Nanobody edits against a Bacillales HTH domain-containing protein

The target was a helix-turn-helix (HTH) domain-containing protein from Bacillales, and the sequence used may be just one domain of it. The site was mostly helical, combining residues near the start of the chain with a helix near its end.

Target sequence: MNTRQKDILNLLLSEPDDYLVVQDFADRVKCSEKTIRNDLKTIEDYLNQHSHAQLIRKPGLGVYLNIEDHERARLSRQLYTEHHAAKR

Starting nanobody (VHH, 125 residues): DVQLVESGGGLVNPGGSLRLSCAASGRTFSKSAMGWFRQAPGKEREFVVAINRFGVAADAVSLEGRFTISRDNAKNTVYLQINSLRPEDTAVYYCASRRYFLYSTLEDDSEYDYWGQGTLVTVSS

All structures and binding changes here were computed from modelled interfaces, and none was measured. Residues are numbered sequentially along each chain, without an antibody numbering scheme. At each step, a script edited the best design so far, called the parent sequence.

In the starting model, the binder's CDR3 residues Tyr100 to Ser104 ran across target Asp7, Asn10, Leu11, Ser14 and Arg28, with Tyr103 reaching Tyr80 and His83. In CDR2, binder Asn52, Phe54 and Val56 met the target helix from Arg72 to Tyr80, while Arg53 faced Ser14 and Glu15. Binder Lys31 in CDR1 formed a salt bridge with target Asp17.

The first step was R99H, and predicted affinity fell sharply. Binder Arg99 in CDR3 had only grazed target Ser14, Glu15 and Pro16, yet the histidine variant could not be placed reliably on the target. A shorter, mostly neutral side chain may have lost a useful attraction to Glu15, although such light contacts did not explain so large a drop.

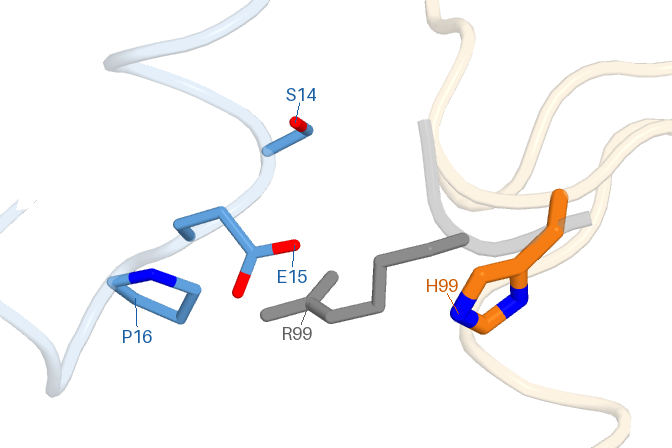
R99H near target Ser14, Glu15 and Pro16, with the old side chain gray, the new one orange and target residues blue. These views use one predicted model apiece and draw its polar contacts as dashes; only those that persist from model to model count as bonds in the text.

A57L+A58F came next and was strongly disfavored by the calculation. Both CDR2 alanines had sat at the fringe of target Tyr80, and their replacement left no dependable model of the complex. The added bulk may have crowded that edge or reshaped the loop, but neither edit could be singled out.

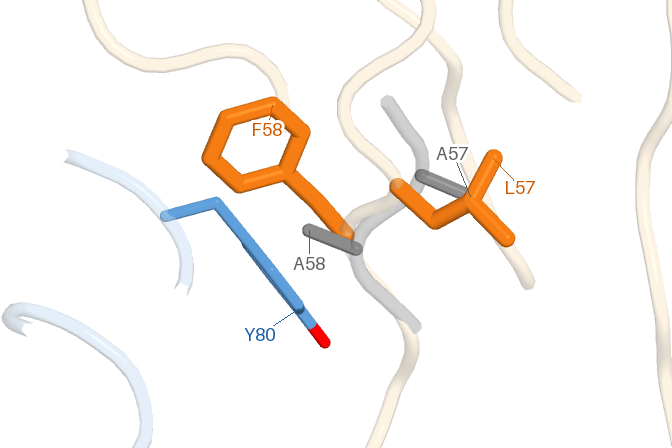
A57L+A58F beside target Tyr80, with the variant overlaid on the parent's pose.

With L102Y+Y103R, the nanobody was predicted to bind much worse. Binder Leu102 had rested against target Asp7 and Leu11. Its neighbor Tyr103 had lain against target Tyr80 and His83, hydrogen bonding to the Tyr80 backbone and, through its own backbone, to Asp7. The variant's position was uncertain, plausibly because two adjacent CDR3 anchors had changed in shape and polarity at once.

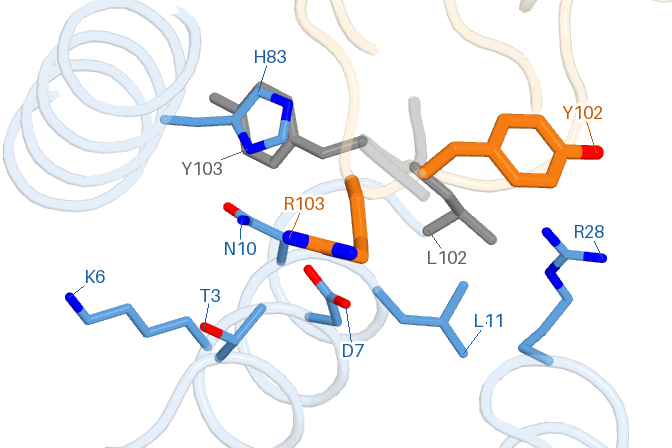
L102Y+Y103R among target Asp7, Leu11, His83 and their neighbors.

Step 4, L102Q, was expected to hurt considerably. No trustworthy binding arrangement emerged, and the parent sequence stayed in place. Glutamine is close to leucine in size but ends in a polar amide, which suggested that the spot beside target Leu11 needed a hydrophobic partner.

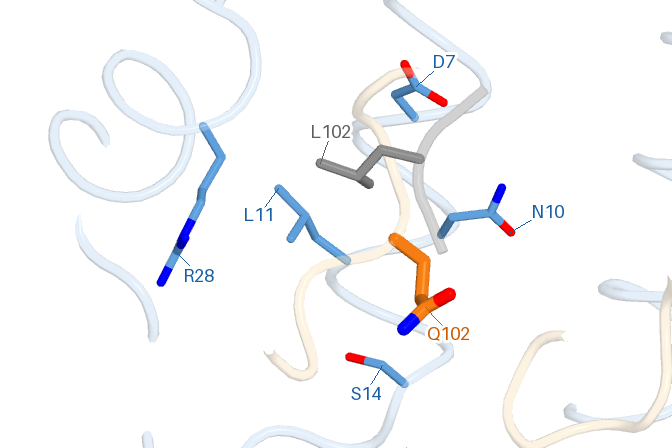
L102Q near target Asp7, Asn10 and Leu11, superimposed on the parent's pose.

Y103R was then tried alone, and predicted affinity dropped steeply. This edit was therefore enough to unsettle the modelled complex without any change at position 102. It removed the ring that had met target Tyr80 and His83 and probably brought a positive charge close to target Lys6.

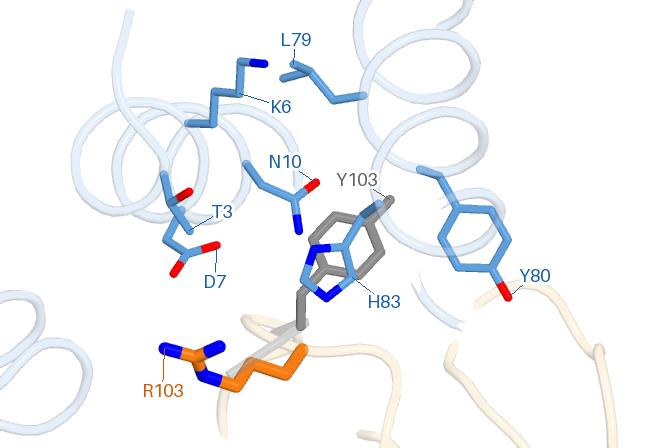
Y103R with target Lys6, Asp7, Tyr80 and His83 among the surrounding residues.

The calculation heavily disfavored step 6, F54M+L102Y. Binder Phe54 in CDR2 had leaned on target Arg72 and Ala73, with a hydrogen bond from its backbone to Arg77. Methionine traded that flat ring for a flexible chain, while tyrosine enlarged the residue facing target Leu11. Either could have been why the variant found no clear docking position.

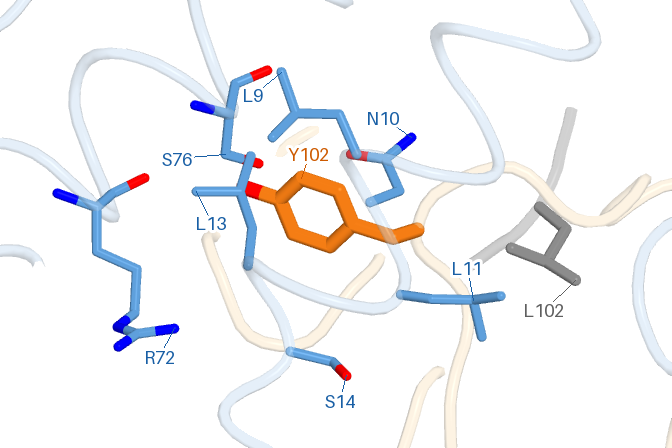
L102Y laid onto the parent's pose, with target Asn10, Leu11, Ser14 and nearby residues.

N52L+A57F was predicted to bind far worse. Binder Asn52 had hydrogen bonded to target Ser76, which a leucine side chain cannot do, and phenylalanine added a large ring where Ala57 had just brushed target Tyr80. The resulting model was too uncertain to distinguish a lost polar contact from crowding.

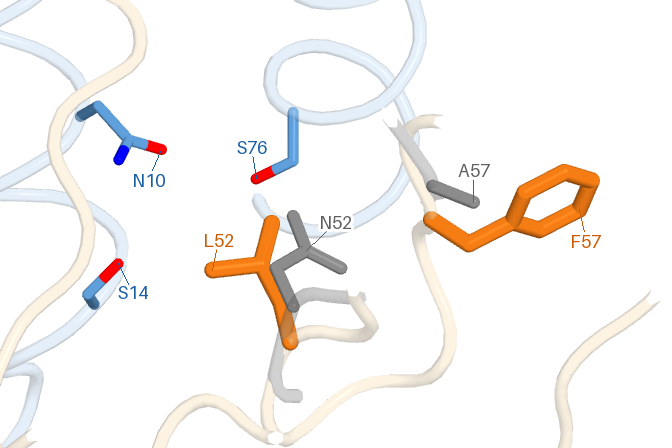
N52L+A57F shown with target Asn10, Ser14 and Ser76.

For N52R+L102Y, predicted affinity fell a long way, and the interface could not be modelled with confidence. Arginine can donate hydrogen bonds, but it may have been too long to replace binder Asn52 at target Ser76, on a helix already carrying Arg72 and Arg77. The accompanying tyrosine at 102 left the cause open.

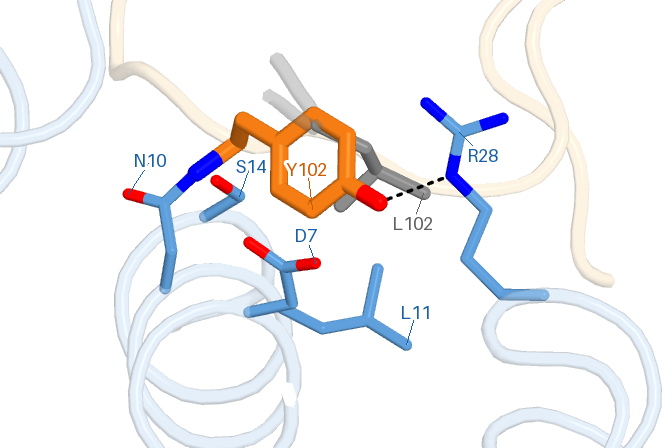
L102Y beside target Asp7, Asn10, Leu11, Ser14 and Arg28.

Step 9, A58H, was expected to hurt badly. Binder Ala58 had made only glancing contact with target Tyr80, yet the histidine variant had no reliable placement. A small side chain may have suited this edge of CDR2, though the contacts gave little explanation.

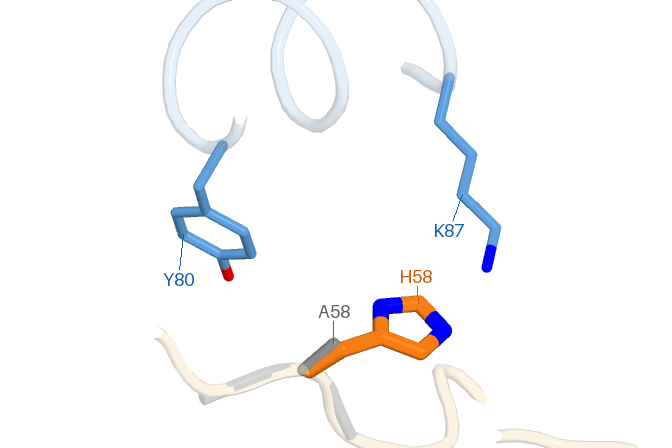
A58H near target Tyr80 and Lys87, overlaid on the parent's pose.

Step 10 was Y103F, and predicted affinity rose. Removing the hydroxyl cost the hydrogen bond to the backbone of target Tyr80, but the ring stayed against Tyr80 and His83 and now also met Lys6 and Leu79. The binder's backbone bond to target Asp7 survived. This pocket appeared to prefer a nonpolar tip, and the variant became the parent sequence.

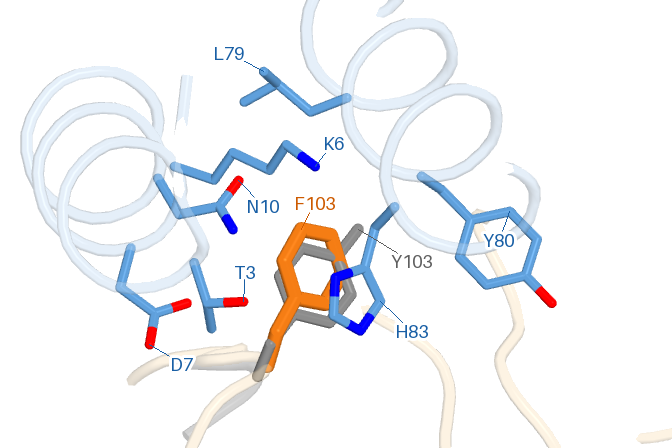
Y103F among target Lys6, Asp7, Leu79, Tyr80 and His83.

R53Q+S110D was favored by the calculation. Binder Arg53 had hydrogen bonded to the backbone of target Ser14, whereas Gln53 only skimmed Leu13 and Ser14. Position 110 in CDR3 had no lasting contact with the target as either serine or aspartate. The contacts did not explain the gain, though both edits made the binder more negative, which might suit a site with several arginines and lysines. Both were carried forward.

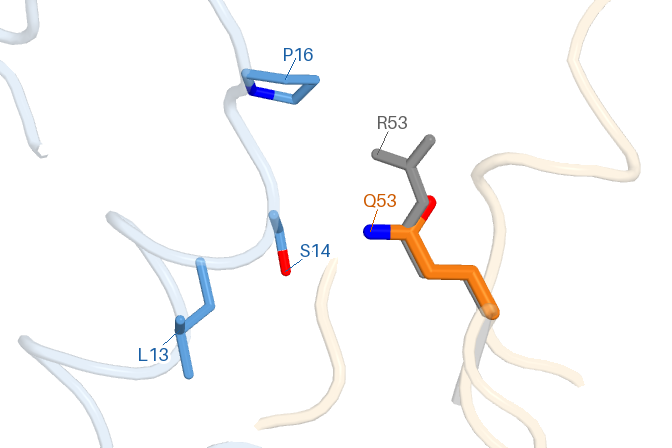
R53Q next to target Leu13, Ser14 and Pro16.

The next variant, V56N+A58F, was predicted to bind worse. Binder Val56 had nestled against target Ser76, Arg77 and Tyr80, and asparagine kept the Arg77 and Tyr80 contacts while hydrogen bonding to Ser76. Binder Phe58 reached target His83 and Lys87 in place of the alanine's contact with Tyr80. The backbone of binder Ala57 gained a hydrogen bond to Tyr80, but Phe103 lost touch with target Leu79. The new bonds apparently did not repay the altered nonpolar fit, and the pair was dropped.

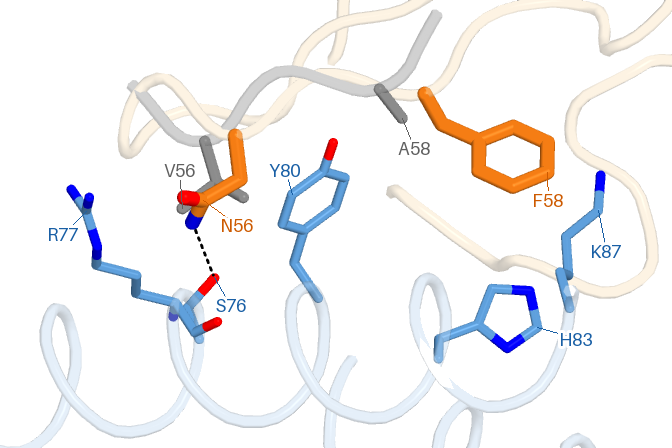
V56N+A58F along target Ser76, Arg77, Tyr80, His83 and Lys87.

Step 13, L102R+F103Y, brought a large fall in predicted affinity and left the binding mode unresolved. It restored the earlier tyrosine and placed a charge where binder Leu102 had covered target Asp7 and Leu11. Since Tyr103 had supported a defined interface in the starting design, arginine was the likelier culprit, despite the nearby acid.

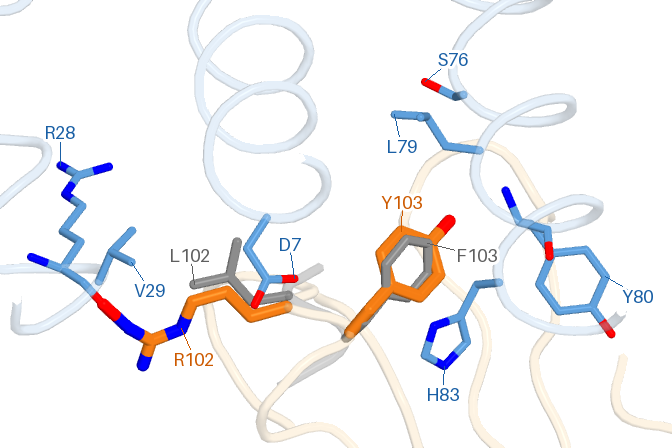
L102R+F103Y with target Asp7, Arg28, Tyr80, His83 and neighboring residues.

F101L was strongly disfavored by the calculation. The backbone at this CDR3 position still hydrogen bonded to target Asn10, and the leucine gained contact with target Tyr80. However, the nanobody settled in a different position, and binder Phe54 lost a contact it had by then made with target Ser76. The aromatic ring may have been supporting the loop arrangement more than binding the target directly.

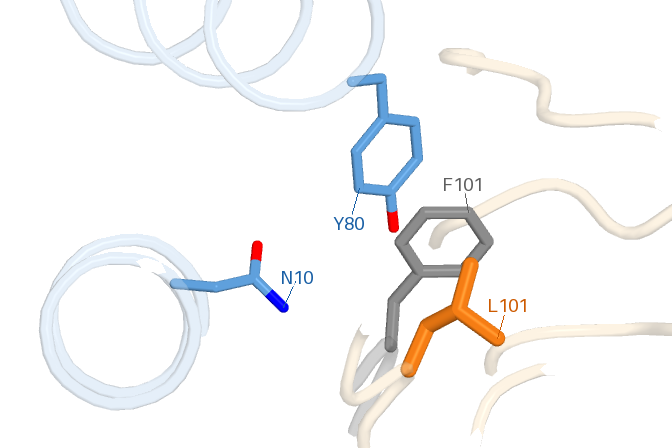
F101L with target Asn10 and Tyr80.

R99P+L102M was predicted to bind much worse. In the parent sequence, binder Arg99 now formed a salt bridge with target Glu15 and a hydrogen bond to the Ser14 backbone, and proline kept neither. Binder Met102 still touched target Asp7 but met Val29 instead of Leu11, while binder Tyr100 came away from Ser14. Lost charge pairing, proline's backbone constraint and the changed fit could each have contributed.

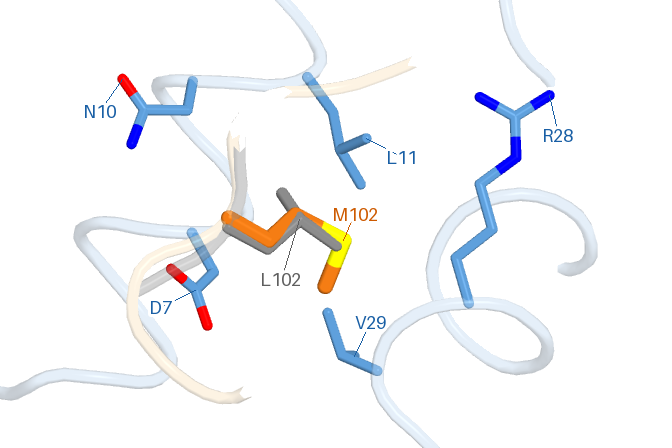
L102M near target Asp7, Leu11, Arg28 and Val29.

With F103W, predicted affinity fell sharply. Tryptophan retained the backbone bond to target Asp7 and the contacts with Tyr80 and His83, but no longer met Lys6 or Leu79. Its larger ring system was probably too bulky to sit as phenylalanine had.

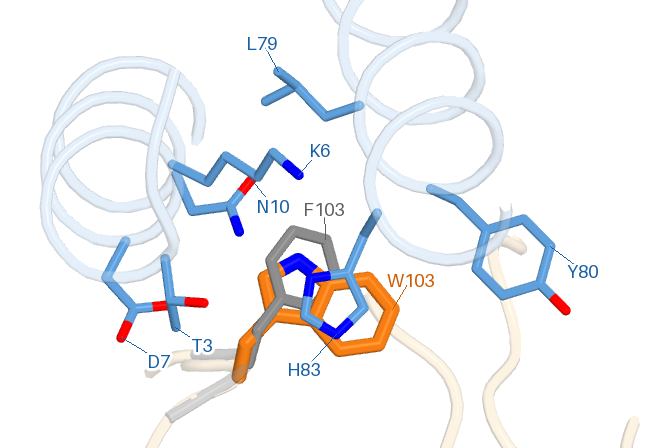
F103W among target Lys6, Leu79, Tyr80, His83 and their neighbors.

Step 17, Q53E+F101W, was expected to help. Binder Glu53 hydrogen bonded to target Ser14, which glutamine had only skimmed, and Trp101 preserved the backbone bond to target Asn10. A carboxylate is a good acceptor for a serine hydroxyl, and a large aromatic residue may have braced CDR3 where leucine could not. Their separate contributions were unknown, and both entered the parent sequence.

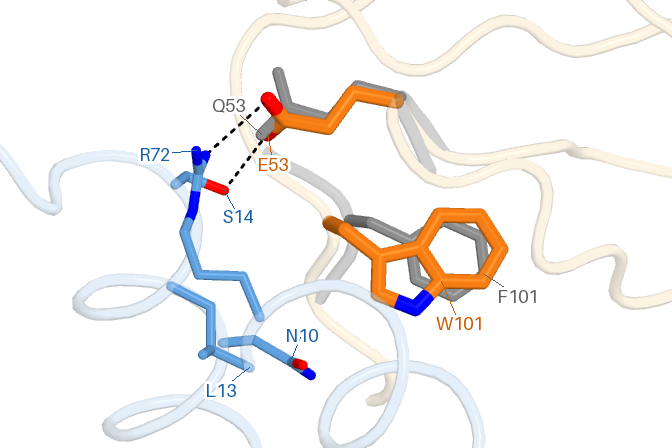
Q53E+F101W with target Asn10, Leu13, Ser14 and Arg72.

F103L left predicted affinity about the same. Leucine kept the backbone bond to target Asp7 and the contacts with Lys6 and His83, while giving up Leu79 and Tyr80. This suggested that moderate size and nonpolar character mattered more than aromaticity or those particular contacts. The parent sequence kept Phe103.

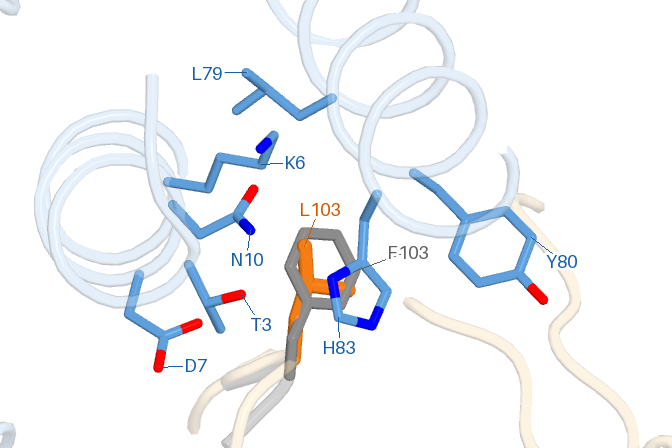
F103L among target Lys6, Asp7, Leu79, Tyr80 and His83.

The best design overall came from step 17 and differed from the start by R53E+F101W+Y103F+S110D. It was predicted to bind far better than the starting nanobody, with a confidently modelled interface.

Final sequence: DVQLVESGGGLVNPGGSLRLSCAASGRTFSKSAMGWFRQAPGKEREFVVAINEFGVAADAVSLEGRFTISRDNAKNTVYLQINSLRPEDTAVYYCASRRYWLFSTLEDDDEYDYWGQGTLVTVSS

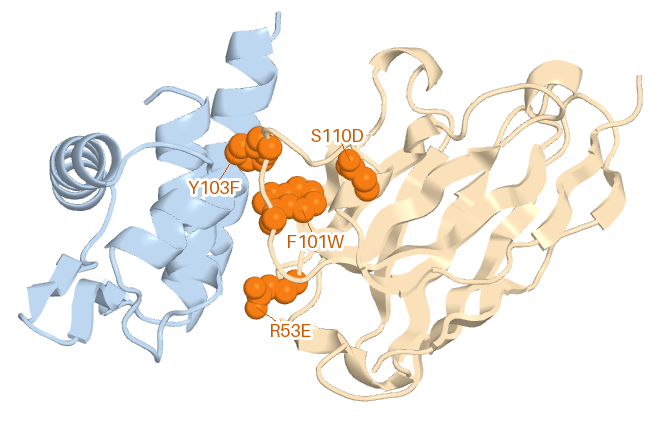
The whole final complex, with the target pale blue, the binder pale orange and side chains that differ from the start as orange spheres.

For this target, the predictions favored a CDR3 held by backbone hydrogen bonds from binder positions 101, 103 and 104 to target Asn10 and Asp7, with the Ser104 side chain also bonding to Asp7. They preferred a large aromatic residue at 101, leucine at 102 against target Leu11, and phenylalanine or leucine at 103 between target Lys6 and His83. Binder Arg99 paired with target Glu15, and Tyr100, which was never varied, covered target Leu11, Ser14, Glu15 and Arg28.

In CDR2, the favored design used Asn52 and Glu53 to hydrogen bond to target Ser76 and Ser14, with nonpolar Phe54 and Val56 along the helix from Arg72 to Tyr80 and alanines at 57 and 58. Most of that evidence came from paired edits, as did the case for Asp110. The clearest changes to avoid, on these predictions, were histidine at 58 or 99, leucine at 101, glutamine at 102, and arginine or tryptophan at 103.